The starting design was a nanobody against a DUF493 domain-containing protein from Helicobacter.

Target sequence: MQEIEGKPQIDYPTQWEYRIIGKDKKELEEIVKGIFPSSYTLKDGNTSHGGKFVSIVVSTEVASEEERNELFAKLKNHPHISMVL

Starting nanobody: EVQLVESGGGVVQPGGSLRLSCAASGSVSSDNTMAWYRQAPGKQRELVALIDSVDETFSADSVKGRFTISRVNAKDTVYLQMNSLRPEDTALYYCYMVEPRGTRVDFYWGQGTLVTVSS

A model of the two together, with the target as the first chain:
């Protein structure tokens, strides 16, 4: 039975991936450049739902839960990012 | 705290249909994204489809036109309608949720439900 407390133990530092979805790949790459520390990698995600959206996968080392959460929030709150996973 | 429970997997022939369900229980916030991932033997887990907090949906090109994600009951249950199934759709299908909560982001996985498409 899985524990229900909702705090999986993650040992930091760790690699973390974010999938971000928007309308323009080049714009997503520029947004990532402005948000992430200088050390990150990008992978193409799949196009989705009729090709109206694109996704990229950003991988970076996060030093702490706070940094992981901060990066998520910066992506999620960006007006040209449609979704973050 | 959220728990995800998948159901609806099974064995079907090529061309068949299945509907997967994922019930979320516990303290679910309205600002969540739910998704289906799948993992076939020997392959990496891959995104299949997702639905955001305003019910916008996205699906992978490999399942486009065949699989539809939907959400009902105040966003606590998502479905994956899988039509025109192919042997390559055989995989363990996982429900996933990402849920921002103020300055914290929570992630949850279900235990998976097996889909086997055999000729």
């Amino acid at each position: 039975m899985q524990e229900i407390e909702g705090k999986p133990q993650i040992d930091y530092p760790t690699q973390w991936e974010y999938r971000i979805i928007g309308k323009d790949k080049k714009e997503l790459e520029e947004i990532v450049k402005g948000i992430f520390p200088s050390s990150y990698t990008l992978k193409d995600g799949n196009t989705s739902h009729g090709g109206k959206f694109v996704s990229i996968v950003v991988s970076t080392e996060v030093a702490s839960e706070e940094e992981r959460n901060e990066l998520f929030a910066k992506l999620k709150n960006h007006p040209h990012i449609s979704m973050v996973l | 705290e959220v728990q995800l429970v998948e159901s609806g997997g099974g064995v079907v022939q090529p061309g068949g249909s299945l509907r997967l369900s994922c019930a979320a229980s516990g303290s679910v916030s309205s600002d969540n994204t739910m998704a289906w991932y799948r993992q076939a033997p020997g392959k990496q887990r891959e995104l299949v489809a997702l639905i955001d907090s305003v019910d916008e949906t996205f699906s992978a090109d490999s399942v486009k036109g065949r699989f539809t994600i939907s959400r009902v009951n105040a966003k606590d249950t998502v479905y994956l309608q899988m039509n025109s199934l192919r042997p390559e759709d055989t995989a363990l299908y996982y429900c996933y949720m990402v849920e921002p909560r103020g300055t914290r982001v929570d992630f949850y996985w279900g235990q998976g439900t097996l889909v086997t498409v055999s000729s």

Nothing here was measured: every structure and every effect on binding is a prediction. Numbering is sequential along each chain rather than by an antibody scheme, and target residues are always labelled as such.

The nanobody lay across the target's strands and a neighbouring helix. In CDR2, L50, D52 and F58 gathered around target M83, while T33 and framework L47 rested on target L85. CDR3 covered target F72 with V98, P100 and V105, and placed F107 against target W16 and R68. In CDR1, D31 formed a salt bridge with target K76. Each variant was built on the best design so far, the incumbent, and compared with it.

## Variant 1: T57->I + P100->V

T57 only grazed target H49, and P100 lay against target F72 and K76. Predicted binding was about the same, so the starting design stayed. V100 kept the proline's partners, as might be expected of a similarly small nonpolar residue, and I57 just brushed target M83.

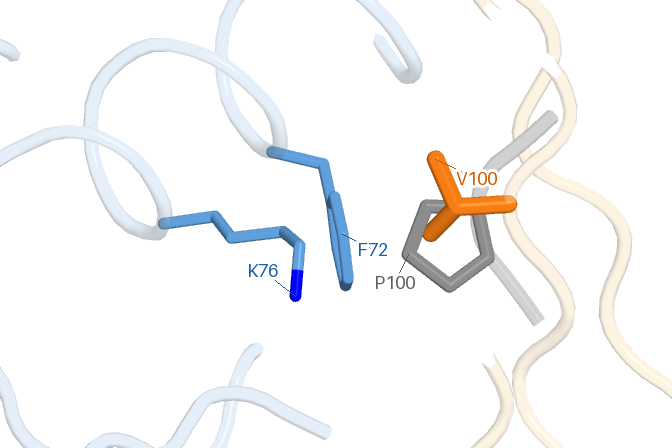
P100->V beside target F72 and K76, with the old side chain in gray, the new one in orange and target residues in blue. These views use one predicted model apiece and draw its polar contacts as dashes; a bond that most other predictions lack is treated as absent in the text.

## Variant 2: D52->M + F58->Y + Y96->F

D52 touched target M83, F58 sat among target I21, S48, F53 and M83, and Y96 skimmed target L85. This variant was predicted to bind worse. M52 still met target M83, but Y58 shifted toward target T47 and H49, and F96 had no steady partner. Both Y58 and L50 were now off target M83, so looser packing there may have contributed.

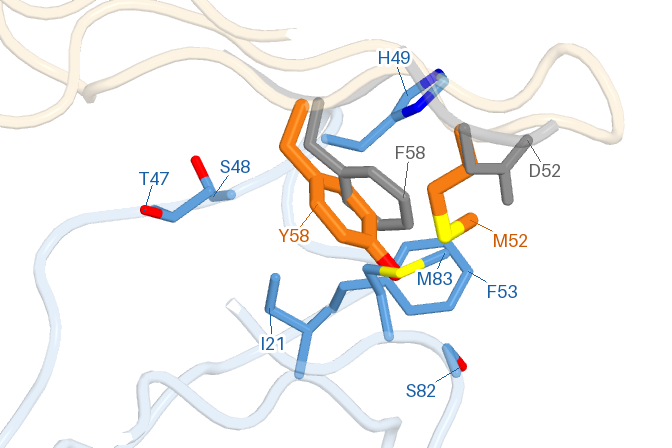
F58->Y and D52->M with target I21, T47, H49, F53 and M83.

## Variant 3: D52->N + F58->N

The same CDR2 pair changed again: D52 on target M83, and the F58 ring between target I21, S48, F53 and M83. The result was predicted to bind better and became the incumbent. N52 stayed on target M83, while N58 hydrogen-bonded to target T47 and the backbone of target S48. T57 gained a hydrogen bond to target H49, and D61 a backbone one to target N46. A small amide probably suited this polar strand edge better than a ring, though removing the charge at 52 may also have helped.

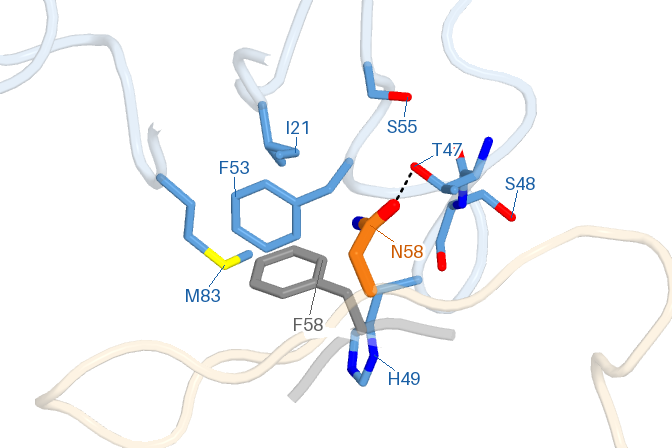
F58->N with target I21, T47, S48, H49 and F53.

## Variant 4: V54->K + P100->V + T103->P

V54 had no steady partner, P100 leaned on target K76, and T103 barely reached target N69. Predicted binding hardly moved, and the incumbent stayed. K54 and P103 remained peripheral. V100 touched target F72 as well as K76, perhaps offsetting the loss of V105's backbone hydrogen bond to target N69.

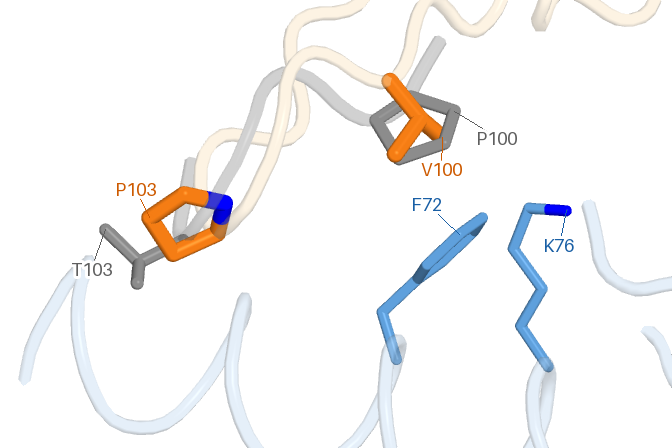
P100->V and T103->P, with target F72 and K76.

## Variant 5: S59->T + F107->P

S59 made a backbone-to-backbone hydrogen bond with target S48, and F107 covered target P8, I10, W16 and R68. The variant was predicted to bind about as well as the incumbent, which was retained. T59 preserved the backbone bond, and P107 held on to target P8 and W16. That patch apparently did not require an aromatic ring.

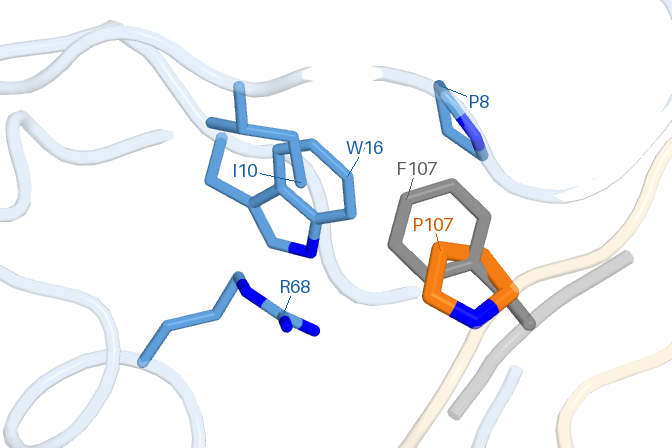
F107->P with target P8, I10, W16 and R68.

## Variant 6: N58->L + R104->H + F107->S

N58 was hydrogen-bonded to target T47 and S48, R104 sat near the like charge of target K7, and F107 occupied the patch at target P8 and W16. Worse binding was predicted. L58 packed along the strand but could not replace the amide's hydrogen bonds, and T57 lost its bonds to target H49. S107 only skimmed target G6, K7 and P8. These losses plausibly outweighed any relief from removing the charge at 104.

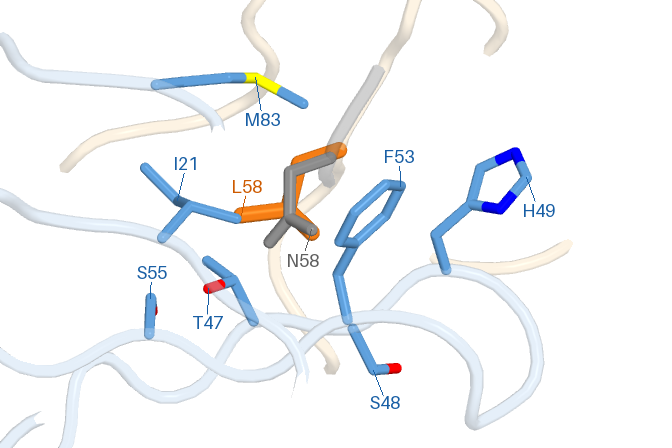
N58->L with target I21, T47, S48 and H49.

## Variant 7: E56->G + T103->I

E56 rested on target M83, and T103 was at the fringe of target N69. This pair was predicted to bind far worse. G56 hardly reached target M83, I103 stayed marginal, and V105 no longer packed against target N69. Glycine may have loosened CDR2, but the contacts alone do not explain so large a drop.

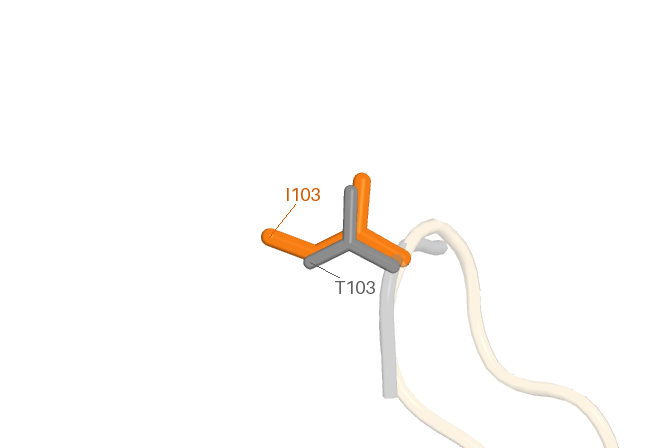
T103->I, with no target residue close enough to be drawn.

## Variant 8: L50->Y + F107->D

L50 lay over target M83 and L85, and F107 over target P8, I10, W16 and R68. The variant was predicted to bind far worse. No reliable pose emerged, so new contacts could not be read. A carboxylate would be costly to bury against proline and tryptophan, and tyrosine may have crowded position 50.

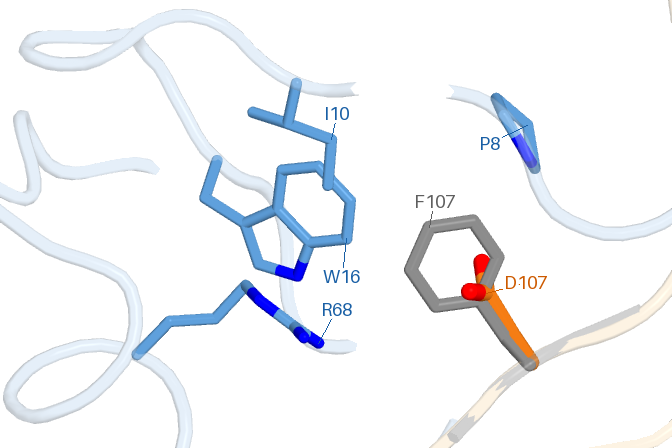
F107->D, with the variant laid onto the earlier design's pose, near target P8, I10, W16 and R68.

## Variant 9: T57->S + V105->W

T57 hydrogen-bonded to target H49. V105 packed against target N69 and F72, with its backbone bonded to target R68 and N69. Binding was predicted to be worse. S57 kept only the backbone bond to target H49. W105 retained its backbone bonds but reached toward target K76, which P100 no longer touched, so the large ring may have displaced its neighbour.

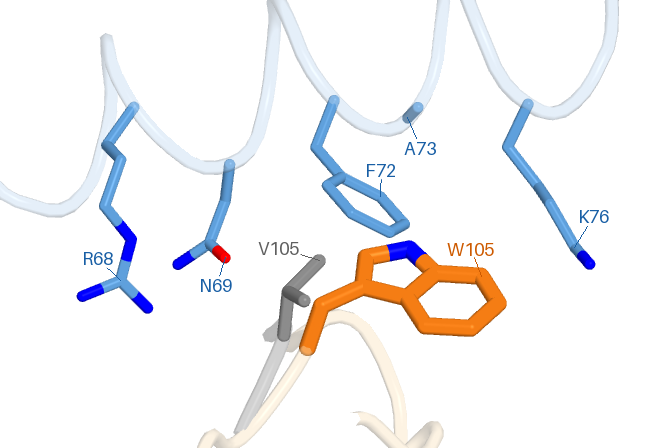
V105->W with target R68, N69, F72 and K76.

## Variant 10: N52->V + F107->E

N52 sat against target M83, and F107 against the patch around target W16. The prediction was for far worse binding, and the complex could not be modelled with confidence. As in variant 8, an acid had been placed at a largely nonpolar site, although the branched valine at 52 could share the blame.

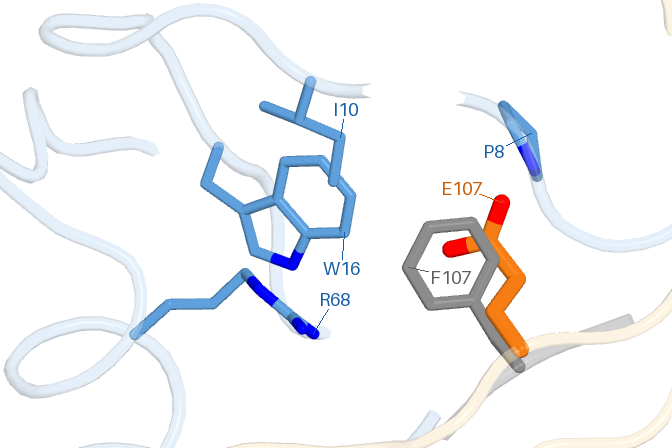
F107->E, with the variant laid onto the earlier design's pose, near target P8, I10, W16 and R68.

## Variant 11: L50->F + D106->N

L50 contacted target M83 and L85, and D106 formed a salt bridge with target K7. Together the mutations were predicted to bind worse. N106 reduced the salt bridge to a hydrogen bond. F50 added contact with target I21, but T57 lost a hydrogen bond to target H49 and N58 lost its bond to target T47. The ring may have wedged CDR2 away from the strand.

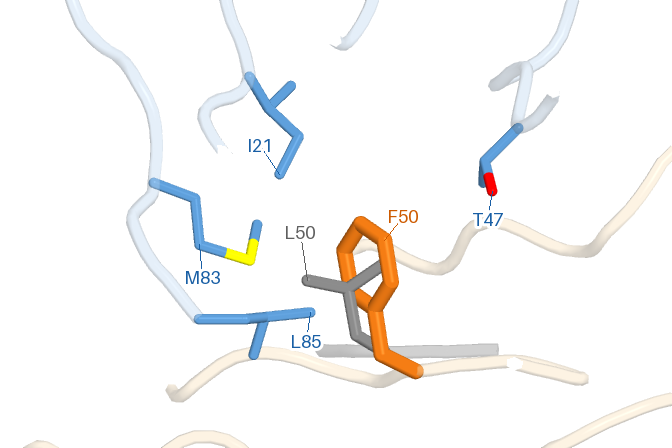
L50->F with target I21, T47, M83 and L85.

## Variant 12: L50->Y + P100->D

L50 was again on target M83 and L85, with P100 against target K76. This variant was also predicted to bind worse. D100 made a salt bridge with target K76 and Y50 reached target I21, yet E56 left target M83 and T57 lost its bonds to target H49. The resemblance to variant 11 suggested that bulk at 50 disturbed the rest of CDR2.

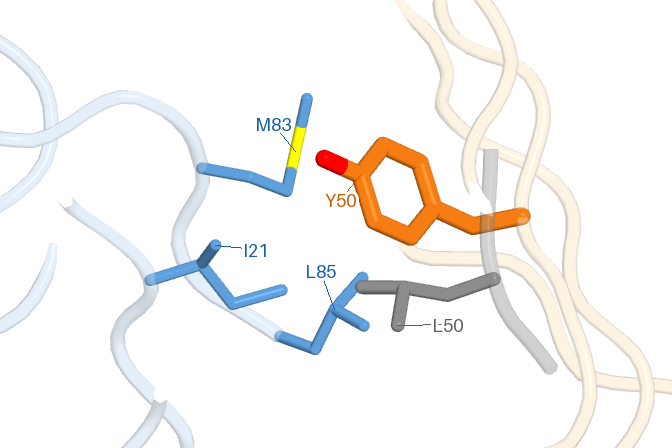
L50->Y with target I21, M83 and L85.

## Variant 13: D31->E + N58->F

D31 paired with target K76, and N58 hydrogen-bonded to target T47 and S48. The outcome was worse predicted binding. E31 kept the charge but found no steady partner, suggesting that side-chain length mattered. The restored F58 packed on target I21, H49, F53 and M83 at the expense of the hydrogen bonds from 57 and 58, consistent with variant 3.

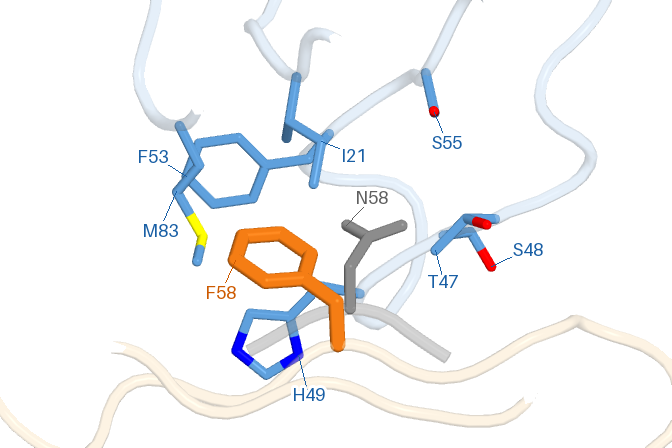
N58->F with target I21, T47, S48, H49, F53 and M83.

## Variant 14: N52->E + S59->A + V105->I

N52 touched target M83, S59 was backbone-bonded to target S48, and V105 lay on target N69 and F72. The combination was predicted to bind far worse, and no dependable pose was found. Alanine can still make backbone bonds and isoleucine is a modest change, so the longer, charged E52 was a plausible suspect, though it was not tested alone.

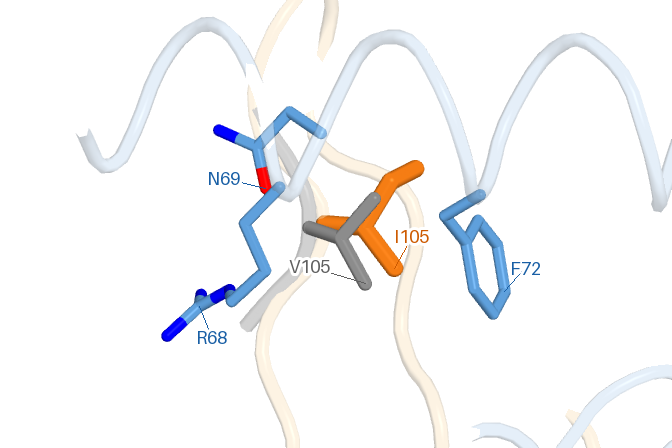
V105->I with target R68, N69 and F72.

## Variant 15: L50->A + F107->M

L50 covered target M83 and L85, while F107 spanned target P8, I10, W16 and R68. This variant was predicted to bind better and took over as incumbent. A50 only brushed the leucine's former partners, but T33 now packed on target M83, and both N52 and E56 hydrogen-bonded to target S82. M107 kept target P8 and W16. Less bulk at 50 may have let CDR2 settle into these bonds, despite losing T57's backbone bond to target H49, but the methionine's share could not be separated.

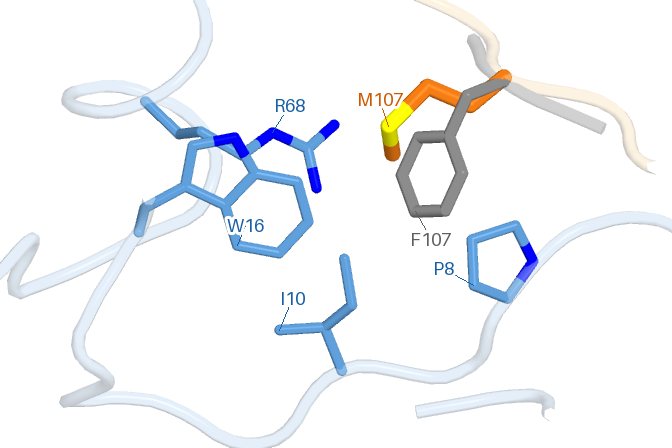
F107->M with target P8, I10, W16 and R68.

## Variant 16: A50->V + E56->K

A50 lightly touched target M83 and L85. E56 lay on target F53 and hydrogen-bonded to target S82. Far worse binding was predicted, with no trustworthy pose. Lysine cannot accept a hydrogen bond as glutamate does, and it brought positive charge to the region of target K23. The branched valine may also have been a poor fit.

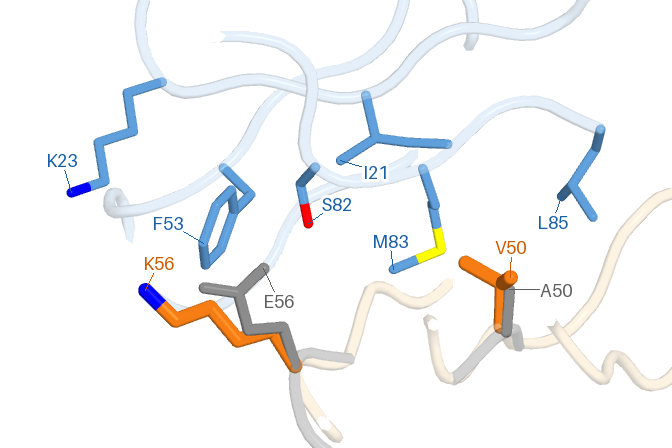
E56->K and A50->V, with the variant laid onto the earlier design's pose, near target K23, F53, S82, M83 and L85.

## Variant 17: I51->W + E56->F + R104->H

I51 barely met target M83, E56 engaged target F53 and S82, and R104 was close to target K7. This set was predicted to bind far worse and gave no convincing complex. Phenylalanine could not hydrogen-bond to target S82, and tryptophan at 51, a position that usually faces the nanobody core, may have distorted CDR2.

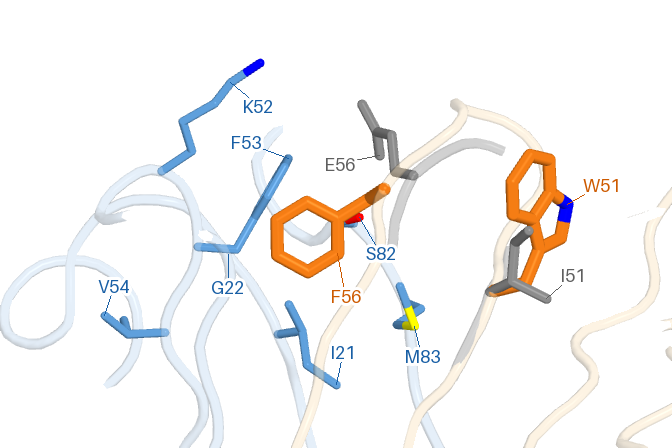
E56->F and I51->W, with the variant laid onto the earlier design's pose, near target I21, F53, S82 and M83.

## Variant 18: T57->I + E99->N + M107->I

T57 hydrogen-bonded to target H49, E99 had no steady partner, and M107 sat on target P8 and W16. The variant was predicted to bind better and became the incumbent. I57 now packed against target H49, I107 kept the methionine's partners, and N99 remained out of contact. E1 gained a salt bridge with target K7, and P100 moved from target K76 to F72. The contacts did not single out a cause, and T57->I had been part of a neutral result in variant 1.

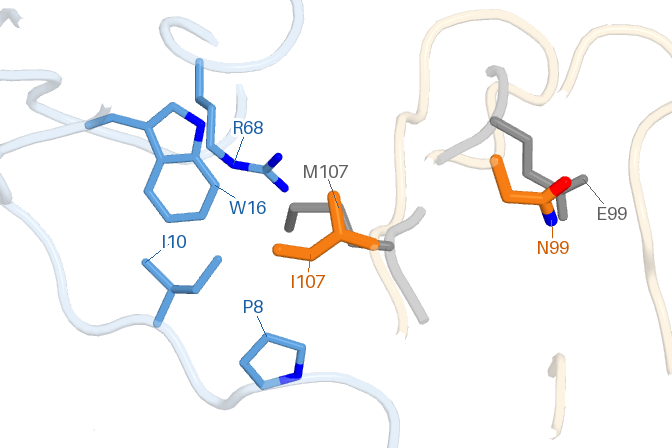
M107->I and E99->N, with target P8, I10, W16 and R68.

## Variant 19: D31->F + N52->Q

D31 held its salt bridge with target K76, while N52 packed on target M83 and hydrogen-bonded to the backbone of target S82. The pair was predicted to bind far worse, leaving the incumbent in place. There was no reliable pose to inspect, but phenylalanine could not form the salt bridge, and glutamine may have been too long for the backbone bond.

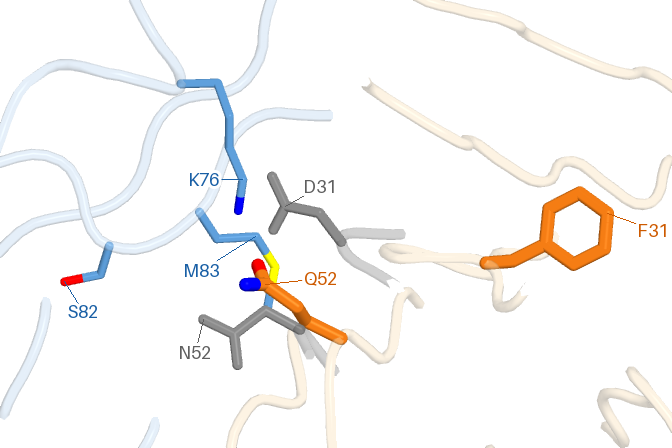
N52->Q and D31->F, with the variant laid onto the earlier design's pose, near target K76, S82 and M83.

## The final design

Variant 18 was the best overall, carrying L50->A + D52->N + T57->I + F58->N + E99->N + F107->I relative to the start. It was predicted to bind far better than the starting design, with moderate confidence in the modelled interface.

Final nanobody: EVQLVESGGGVVQPGGSLRLSCAASGSVSSDNTMAWYRQAPGKQRELVAAINSVDEINSADSVKGRFTISRVNAKDTVYLQMNSLRPEDTALYYCYMVNPRGTRVDIYWGQGTLVTVSS

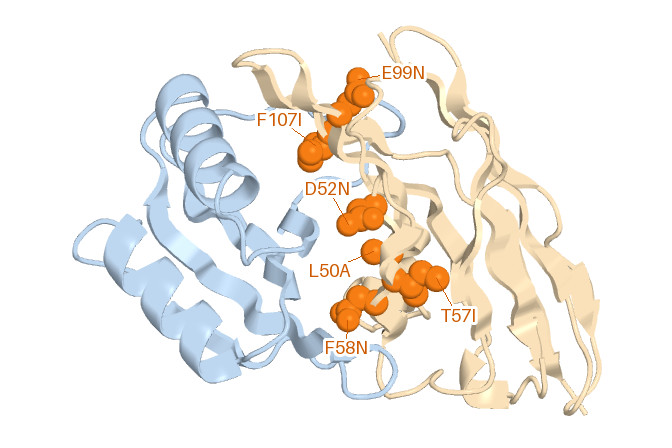
The final complex, with the target in pale blue, the nanobody in pale orange and the side chains that differ from the start as orange spheres.

## What the target wants

Mutations always came in groups, so these preferences are inferred from patterns across variants.

In CDR2, the predictions favored a compact, hydrogen-bonding surface: alanine at 50 over target L85, asparagine at 52 and glutamate at 56 toward target S82, and asparagine at 58 along target T47 and S48. The backbone of 59 paired with target S48, and isoleucine at 57 could pack on target H49.

In CDR3, they favored modest nonpolar side chains, with V98, P100 and V105 on target F72, and isoleucine or methionine at 107 on target P8 and W16. Around the rim, aspartates at 31 and 106 paired with target K76 and K7.

The predictions argued against aromatic rings at 50 and 58, tryptophan at 105, and serine or an acid at 107. Every variant that replaced N52, E56 or D31 was also predicted to bind worse, often far worse. Extra packing was generally a poor trade when it cost CDR2 its hydrogen bonds.